Mutational analysis of a minibinder against an Spx/MgsR family protein

Target, an Spx/MgsR family RNA polymerase-binding regulatory protein from Sulfuricurvum (possibly one domain of it): MVRVFGIKNCDSVKKALQFLNAHSVPYEFHDFKTAPVGKEKISQWGRLVPVSTLFNTKGTTYRTLGLKSLALDDSGKIGWMSEHNLLIKRPVIESPKGLIVGFDPSQYEGIFAHAGQ

Starting minibinder, 94 residues: QIKNFEPSAEGLKKLRKIKDEYLAMYRAAGDDKKLRRSIKKEAMKIFDNVMDKYRAALKKNAGKKGGPELQKQFYEVLRMVGRFLEETVDDDDQ

The site combines a nonpolar surface, formed by target L65, L70 and W80 beside T61 and T64, with a more polar region around target L86 that includes N9, K33, H84 and R90. Binder helix 3 lays Y75, L78, R79, V81 and L85 across the first, while binder E86 and the tail residues V89, D91 and Q94 reach the second. All structures and binding outcomes here come from computation, not measurement. Each mutant is built on, and compared with, the best design so far, called the reference.

(1) Predicted affinity after M25→R and V89→Y stands above that of the starting design. In the binder's tail, valine lies against target K33 and L86, whereas tyrosine spans target I7 and L86, plausibly covering more nonpolar surface. Binder E86 loses a hydrogen bond to the target L86 backbone. Position 25, in helix 1, has no lasting target contact with either residue, so Y89 is the likelier contributor, though it is not tested alone. Both mutations are carried forward.

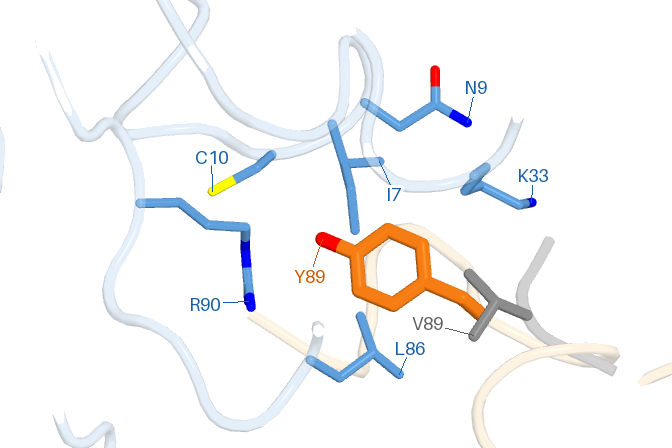
V89→Y near target I7, K33 and L86, with the old side chain gray, the new one orange and target residues blue. Here and below, any dashes link polar atoms that lie close in one sampled model; only those that persist from model to model count as bonds in the text.

(2) D48→E with M51→R, both in helix 2, is flagged for a possible affinity loss. E48 settles against target T64, and R51, replacing a methionine that only grazes the target, hydrogen bonds to the backbone of target R63 and T64. Binder R55 also gains hydrogen bonds, but binder E86 lets go of target H84 and N85. The gains along helix 2 may come at the expense of helix 3. The reference is unchanged.

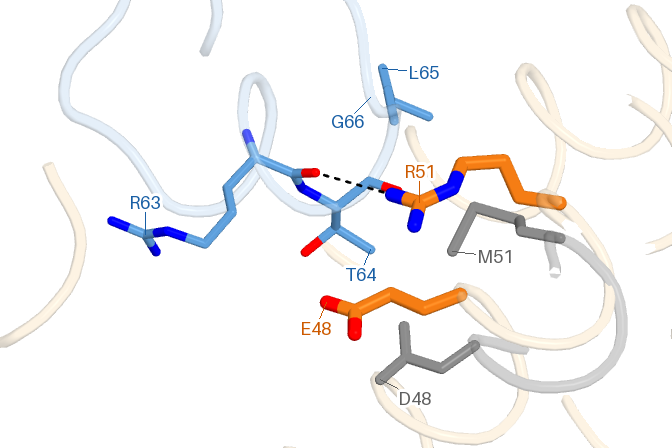
D48→E and M51→R beside target R63, T64, L65 and G66.

(3) If R25→E and Y89→V are introduced, the predicted verdict for binding is impairment. Position 25 still makes no stable contact, while the restored valine gives up target I7 and returns to K33 and L86. This supports a role for reaching I7, although the accompanying charge reversal could also matter. Neither mutation is kept.

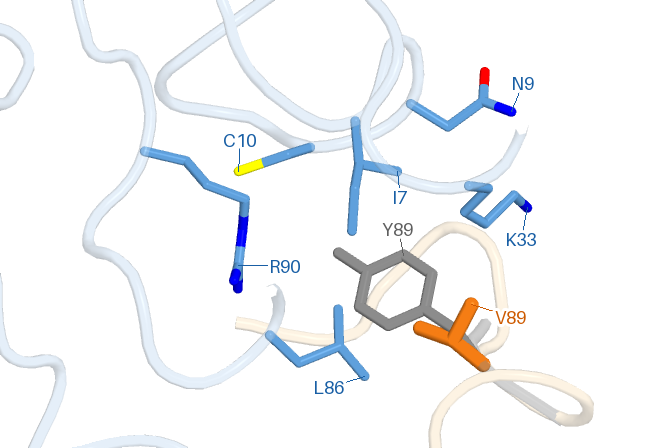
Y89→V near target I7, K33 and L86.

(4) In this binder, the combination of A9→P, M51→R and L85→N is predicted to reduce binding sharply. The mutant cannot be placed reliably on the target, so its contacts are unknown. Proline may disrupt helix 1, where A9 has no direct role at the interface, and asparagine removes the leucine that rests on target T61 and T64. The mutant is discarded.

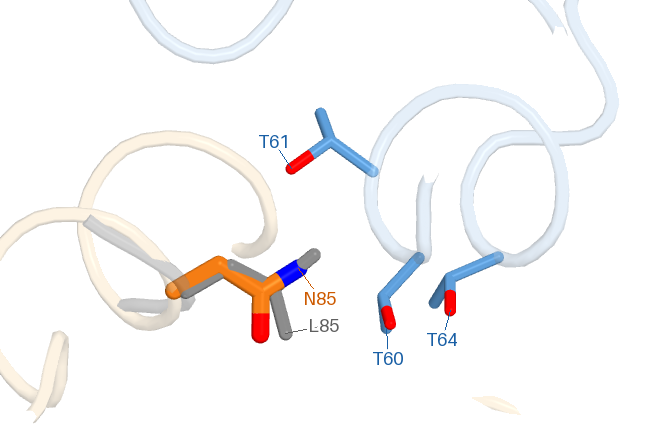
L85→N near target T60, T61 and T64, with the mutant superimposed on the reference pose.

(5) In the presence of Y75→I and G82→Y, modelled binding appears greatly diminished. In the reference, these helix 3 residues approach the target only lightly, Y75 at L70 and G82 at L65 and H84. No dependable complex emerges for the mutant. One inference is that a tyrosine ring cannot fit where glycine lets the helix lie close. The reference stands.

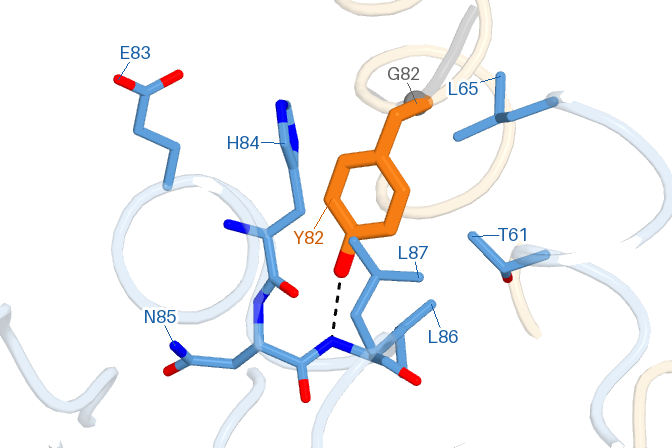
G82→Y among target T61, L65, H84 and L86.

(6) Computed affinity after Y75→I and Y89→K falls below that of the reference. I75 makes firmer contact with target L70, and binder R79 meets target W80, but K89 retains only target L86 and loses I7. A lysine may also be unwelcome near the positive charges of target K33 and R90. Both mutations are dropped.

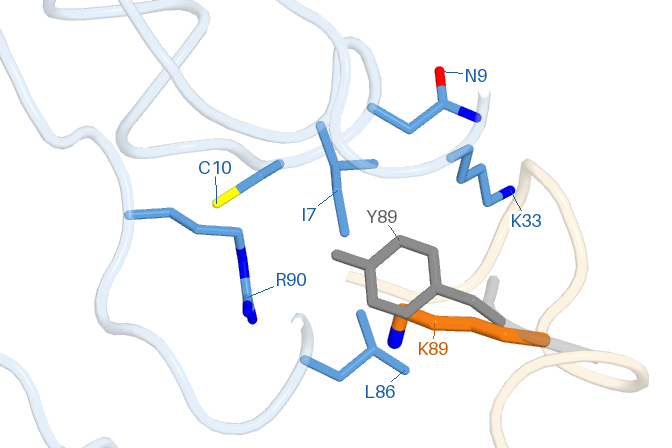
Y89→K near target I7, K33, L86 and R90.

(7) M44→L with D48→E is flagged for a possible affinity gain. Both helix 2 positions merely brush target T64, before and after, so the contacts do not explain the result. Glutamate generally favors helices more than aspartate does, which might steady this segment. This mutant becomes the reference.

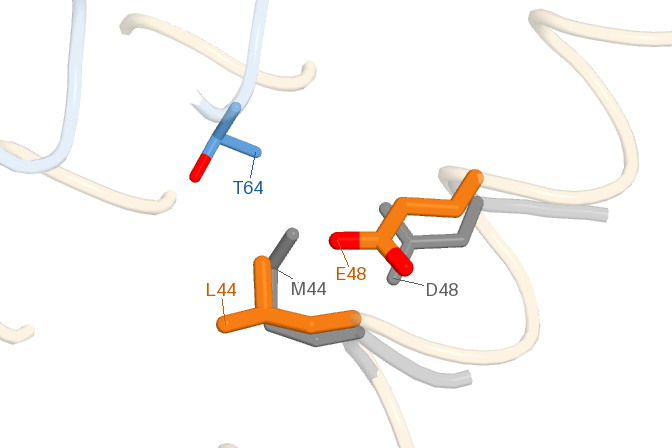
M44→L and D48→E beside target T64.

(8) If M51→R and L85→N are introduced, the expected verdict is essentially no change. R51 trades contact with target L65 for hydrogen bonds to the backbone of R63 and T64, and binder N85 hydrogen bonds to target T61 and T64 in place of leucine's nonpolar contact. Binder E48 gains a salt bridge to target R63, but the tail loses its bonds to target N9 and D11, perhaps cancelling the gains. The large loss in mutant 4 may therefore reflect A9→P or the earlier residues at 44 and 48. The reference is retained.

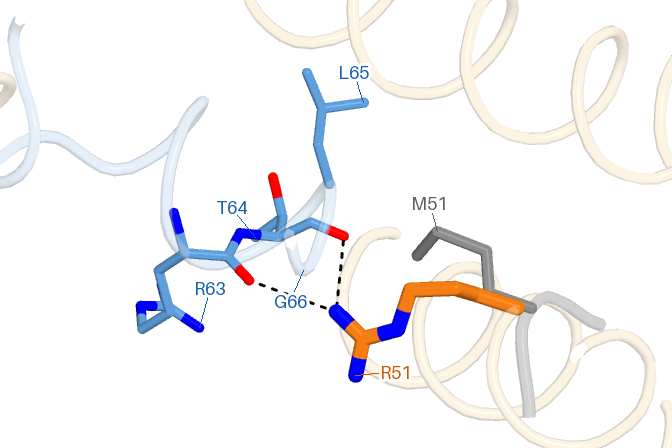
M51→R beside target R63, T64, L65 and G66.

(9) In this binder, L44→E, Y75→V and E86→Y together greatly reduce predicted binding. Position 44 loses its faint contact with target T64, as does position 75 with target L70 and W80. Y86 keeps target L86 and adds K33 and a hydrogen bond to the F32 backbone. Such small losses do not readily account for so large a decline, and no single mutation can be blamed. None is kept.

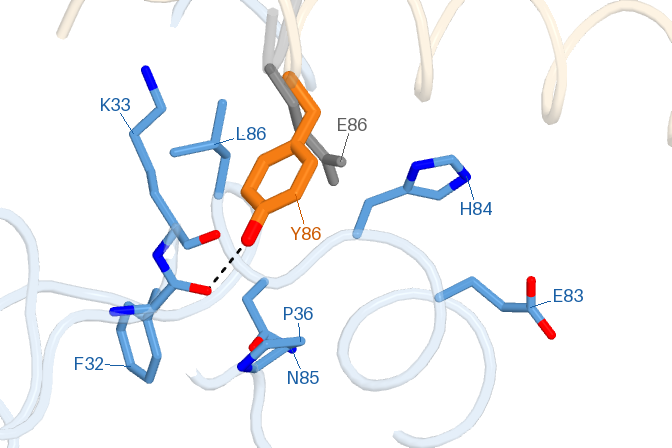
E86→Y near target F32, K33 and L86.

(10) In the presence of Y89→M and Q94→V, computed binding appears diminished. M89 still touches target I7 and L86, exchanging N9 for K33, so reaching I7 is no guarantee of success. V94 lies against target I7 and C10, but the hydrogen bonds that Q94 makes to target D11 and R90 disappear, and binder M51 slips off target T64. The end of the tail may be better served by polar contacts. The reference stays.

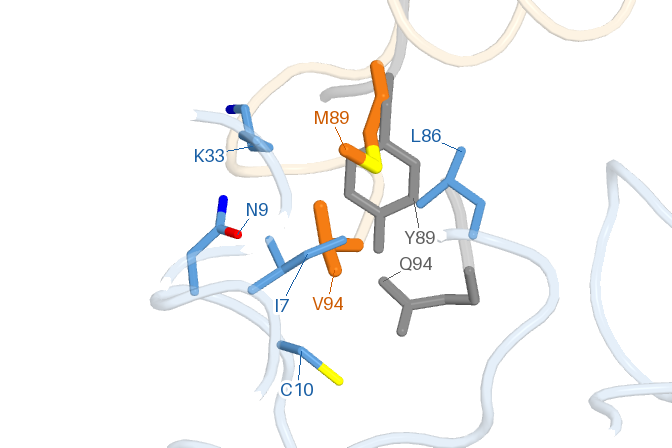
Y89→M and Q94→V near target I7, C10, K33 and L86, with the reference binder superimposed on the new pose.

(11) Predicted affinity after E86→W, Y89→V and Q94→Y stands below that of the reference. W86 extends from target L86 over F32, K33 and N85, but V89 loses target I7 and N9. Y94 keeps the backbone hydrogen bond to target R90 while releasing D11, and binder M51 again leaves target T64. Added bulk at position 86 seemingly fails to offset a looser tail, and the mutant is set aside.

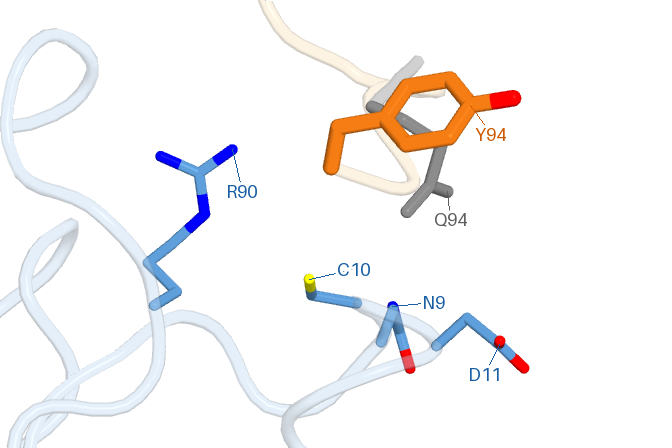
Q94→Y near target N9, C10, D11 and R90.

(12) The set L44→Q, R79→H and Y89→H is flagged for a possible affinity gain. Where R79 in helix 3 only skims target E83 and H84, H79 nestles against W80, E83 and H84 and hydrogen bonds to H84. H89 preserves contact with target I7 and L86, and its backbone hydrogen bonds to K33. Binder D91 gains a salt bridge to target K33, although Q94 loses target D11, and Q44 remains peripheral. Compact, polar rings plausibly suit these mixed surfaces, but their contributions are not separated. All three mutations are carried forward.

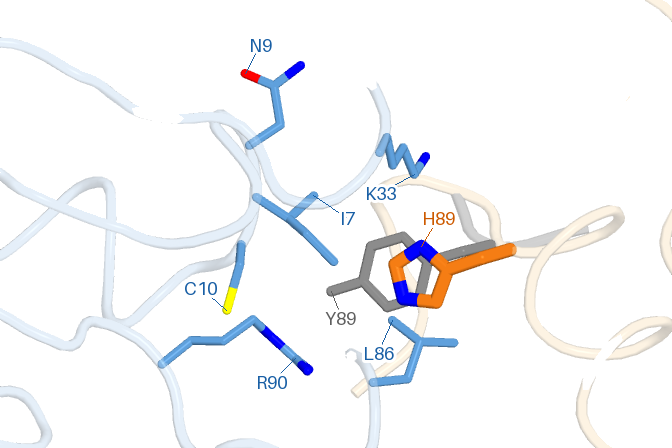
Y89→H near target I7, N9, K33 and L86.

(13) If M51→I, L85→S and Q94→T are introduced, the predicted verdict is severe impairment. I51 keeps target L65 and S85 keeps target T61, but both lose T64. The backbone hydrogen bond at position 94 moves from target R90 to N56. Binder Q44 and E48 close in on target T64, yet apparently cannot replace the cover that methionine and leucine provide. The reference is unchanged.

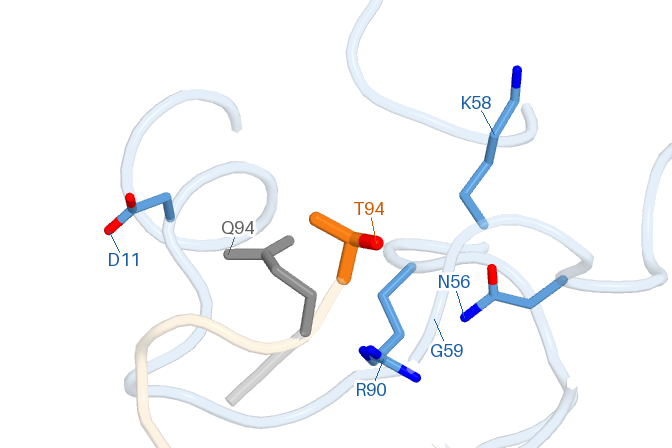
Q94→T near target D11, N56 and R90.

(14) In this binder, Q44→L with H89→P does not appreciably alter predicted binding. Position 44 stays at the fringe of target T64. P89 abandons target I7 and L86, and binder D91 loses target N9 and K33, while binder E86 gains a hydrogen bond to target H84. The contacts do not explain this tolerance well, and it suggests that contact with target I7 is dispensable here. The mutations are not adopted.

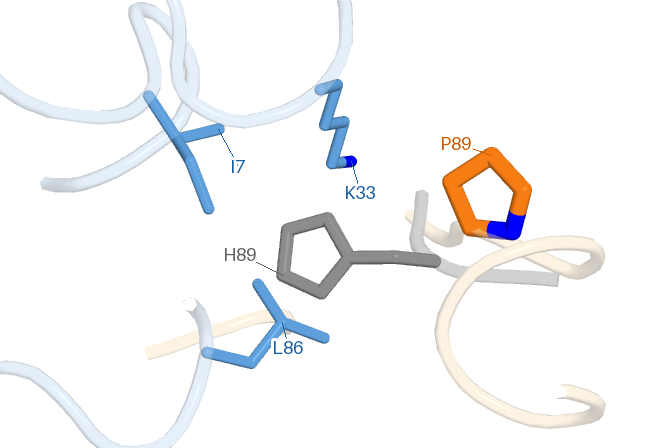
H89→P near target I7, K33 and L86.

(15) In the presence of L78→P, R83→K and L85→A, modelled binding appears much diminished, and no trustworthy bound arrangement is found. In the reference, L78 sits on target L65 and W80 and L85 on target T61 and T64, while R83 hardly reaches target E83 and H84. Proline probably distorts helix 3 and alanine offers less nonpolar surface, making the conservative lysine the least likely cause. The mutant is discarded.

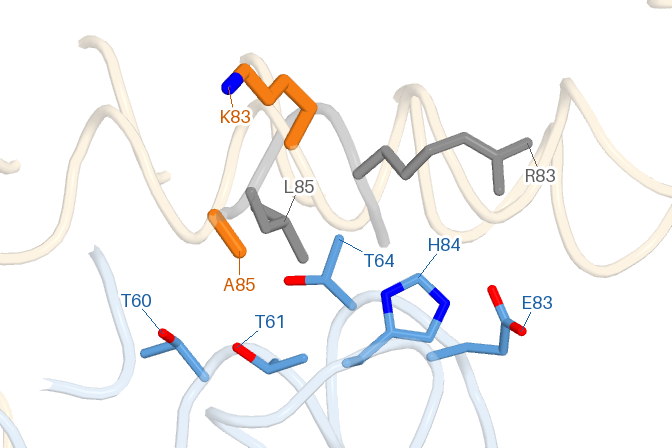
R83→K and L85→A near target T61, T64, E83 and H84.

(16) Computed affinity after M51→L and L78→F stands far below that of the reference. M51 and L78 converge on target L65 from helices 2 and 3, also touching T64 and W80, respectively. The mutant's placement is too uncertain to assign contacts. Since both replacements are nonpolar, shape probably matters here: branching at 51, a larger ring at 78, or both may spoil the fit. Neither is kept.

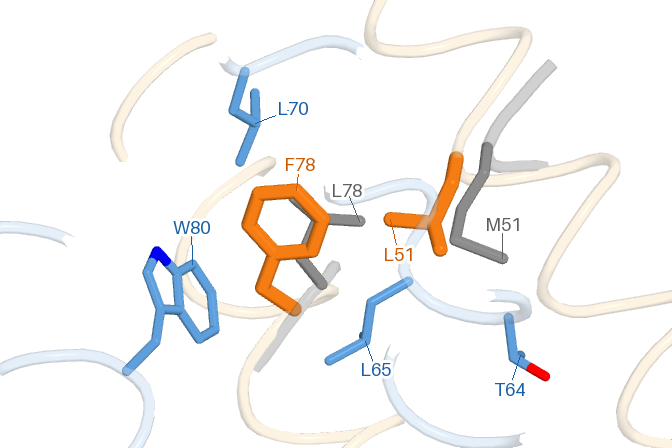
M51→L and L78→F near target T64, L65, L70 and W80.

The best design overall is mutant 12, which carries M25→R, M44→Q, D48→E, R79→H and V89→H relative to the start. It is predicted to bind far better than the starting design, and its interface is modelled with confidence.

Final sequence: QIKNFEPSAEGLKKLRKIKDEYLARYRAAGDDKKLRRSIKKEAQKIFENVMDKYRAALKKNAGKKGGPELQKQFYEVLHMVGRFLEETHDDDDQ

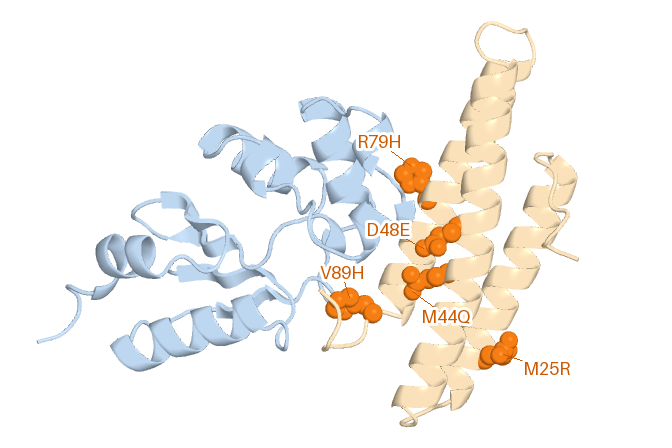
The final complex, with the target pale blue, the binder pale orange and side chains that differ from the start as orange spheres.

The predictions favor a closely fitted nonpolar center: binder M51, L78 and V81 around target L65, binder Y75 and L78 on target W80, and binder L85 on target T61 and T64. Arginine at 51 with asparagine at 85 is a hydrogen-bonding alternative in one background, without a net gain. Beside this center, the favored design places histidine at 79 against target W80, E83 and H84.

In the tail, a tyrosine or histidine ring at 89, over target I7 and L86, accompanies predicted gains, although proline is tolerated in one combination. The favored design also keeps an acidic residue at 91 for target N9 and K33, and glutamine at 94 with its backbone bonded to target R90.

The changes to avoid are inferred from combined mutations: proline within the helices, bulky rings at 78 or 82, branched replacements for M51, and very small residues at 85. Aromatic residues at binder position 86 add contacts yet appear only in mutants predicted to bind less well, so a new contact should be weighed against what the rest of the interface gives up.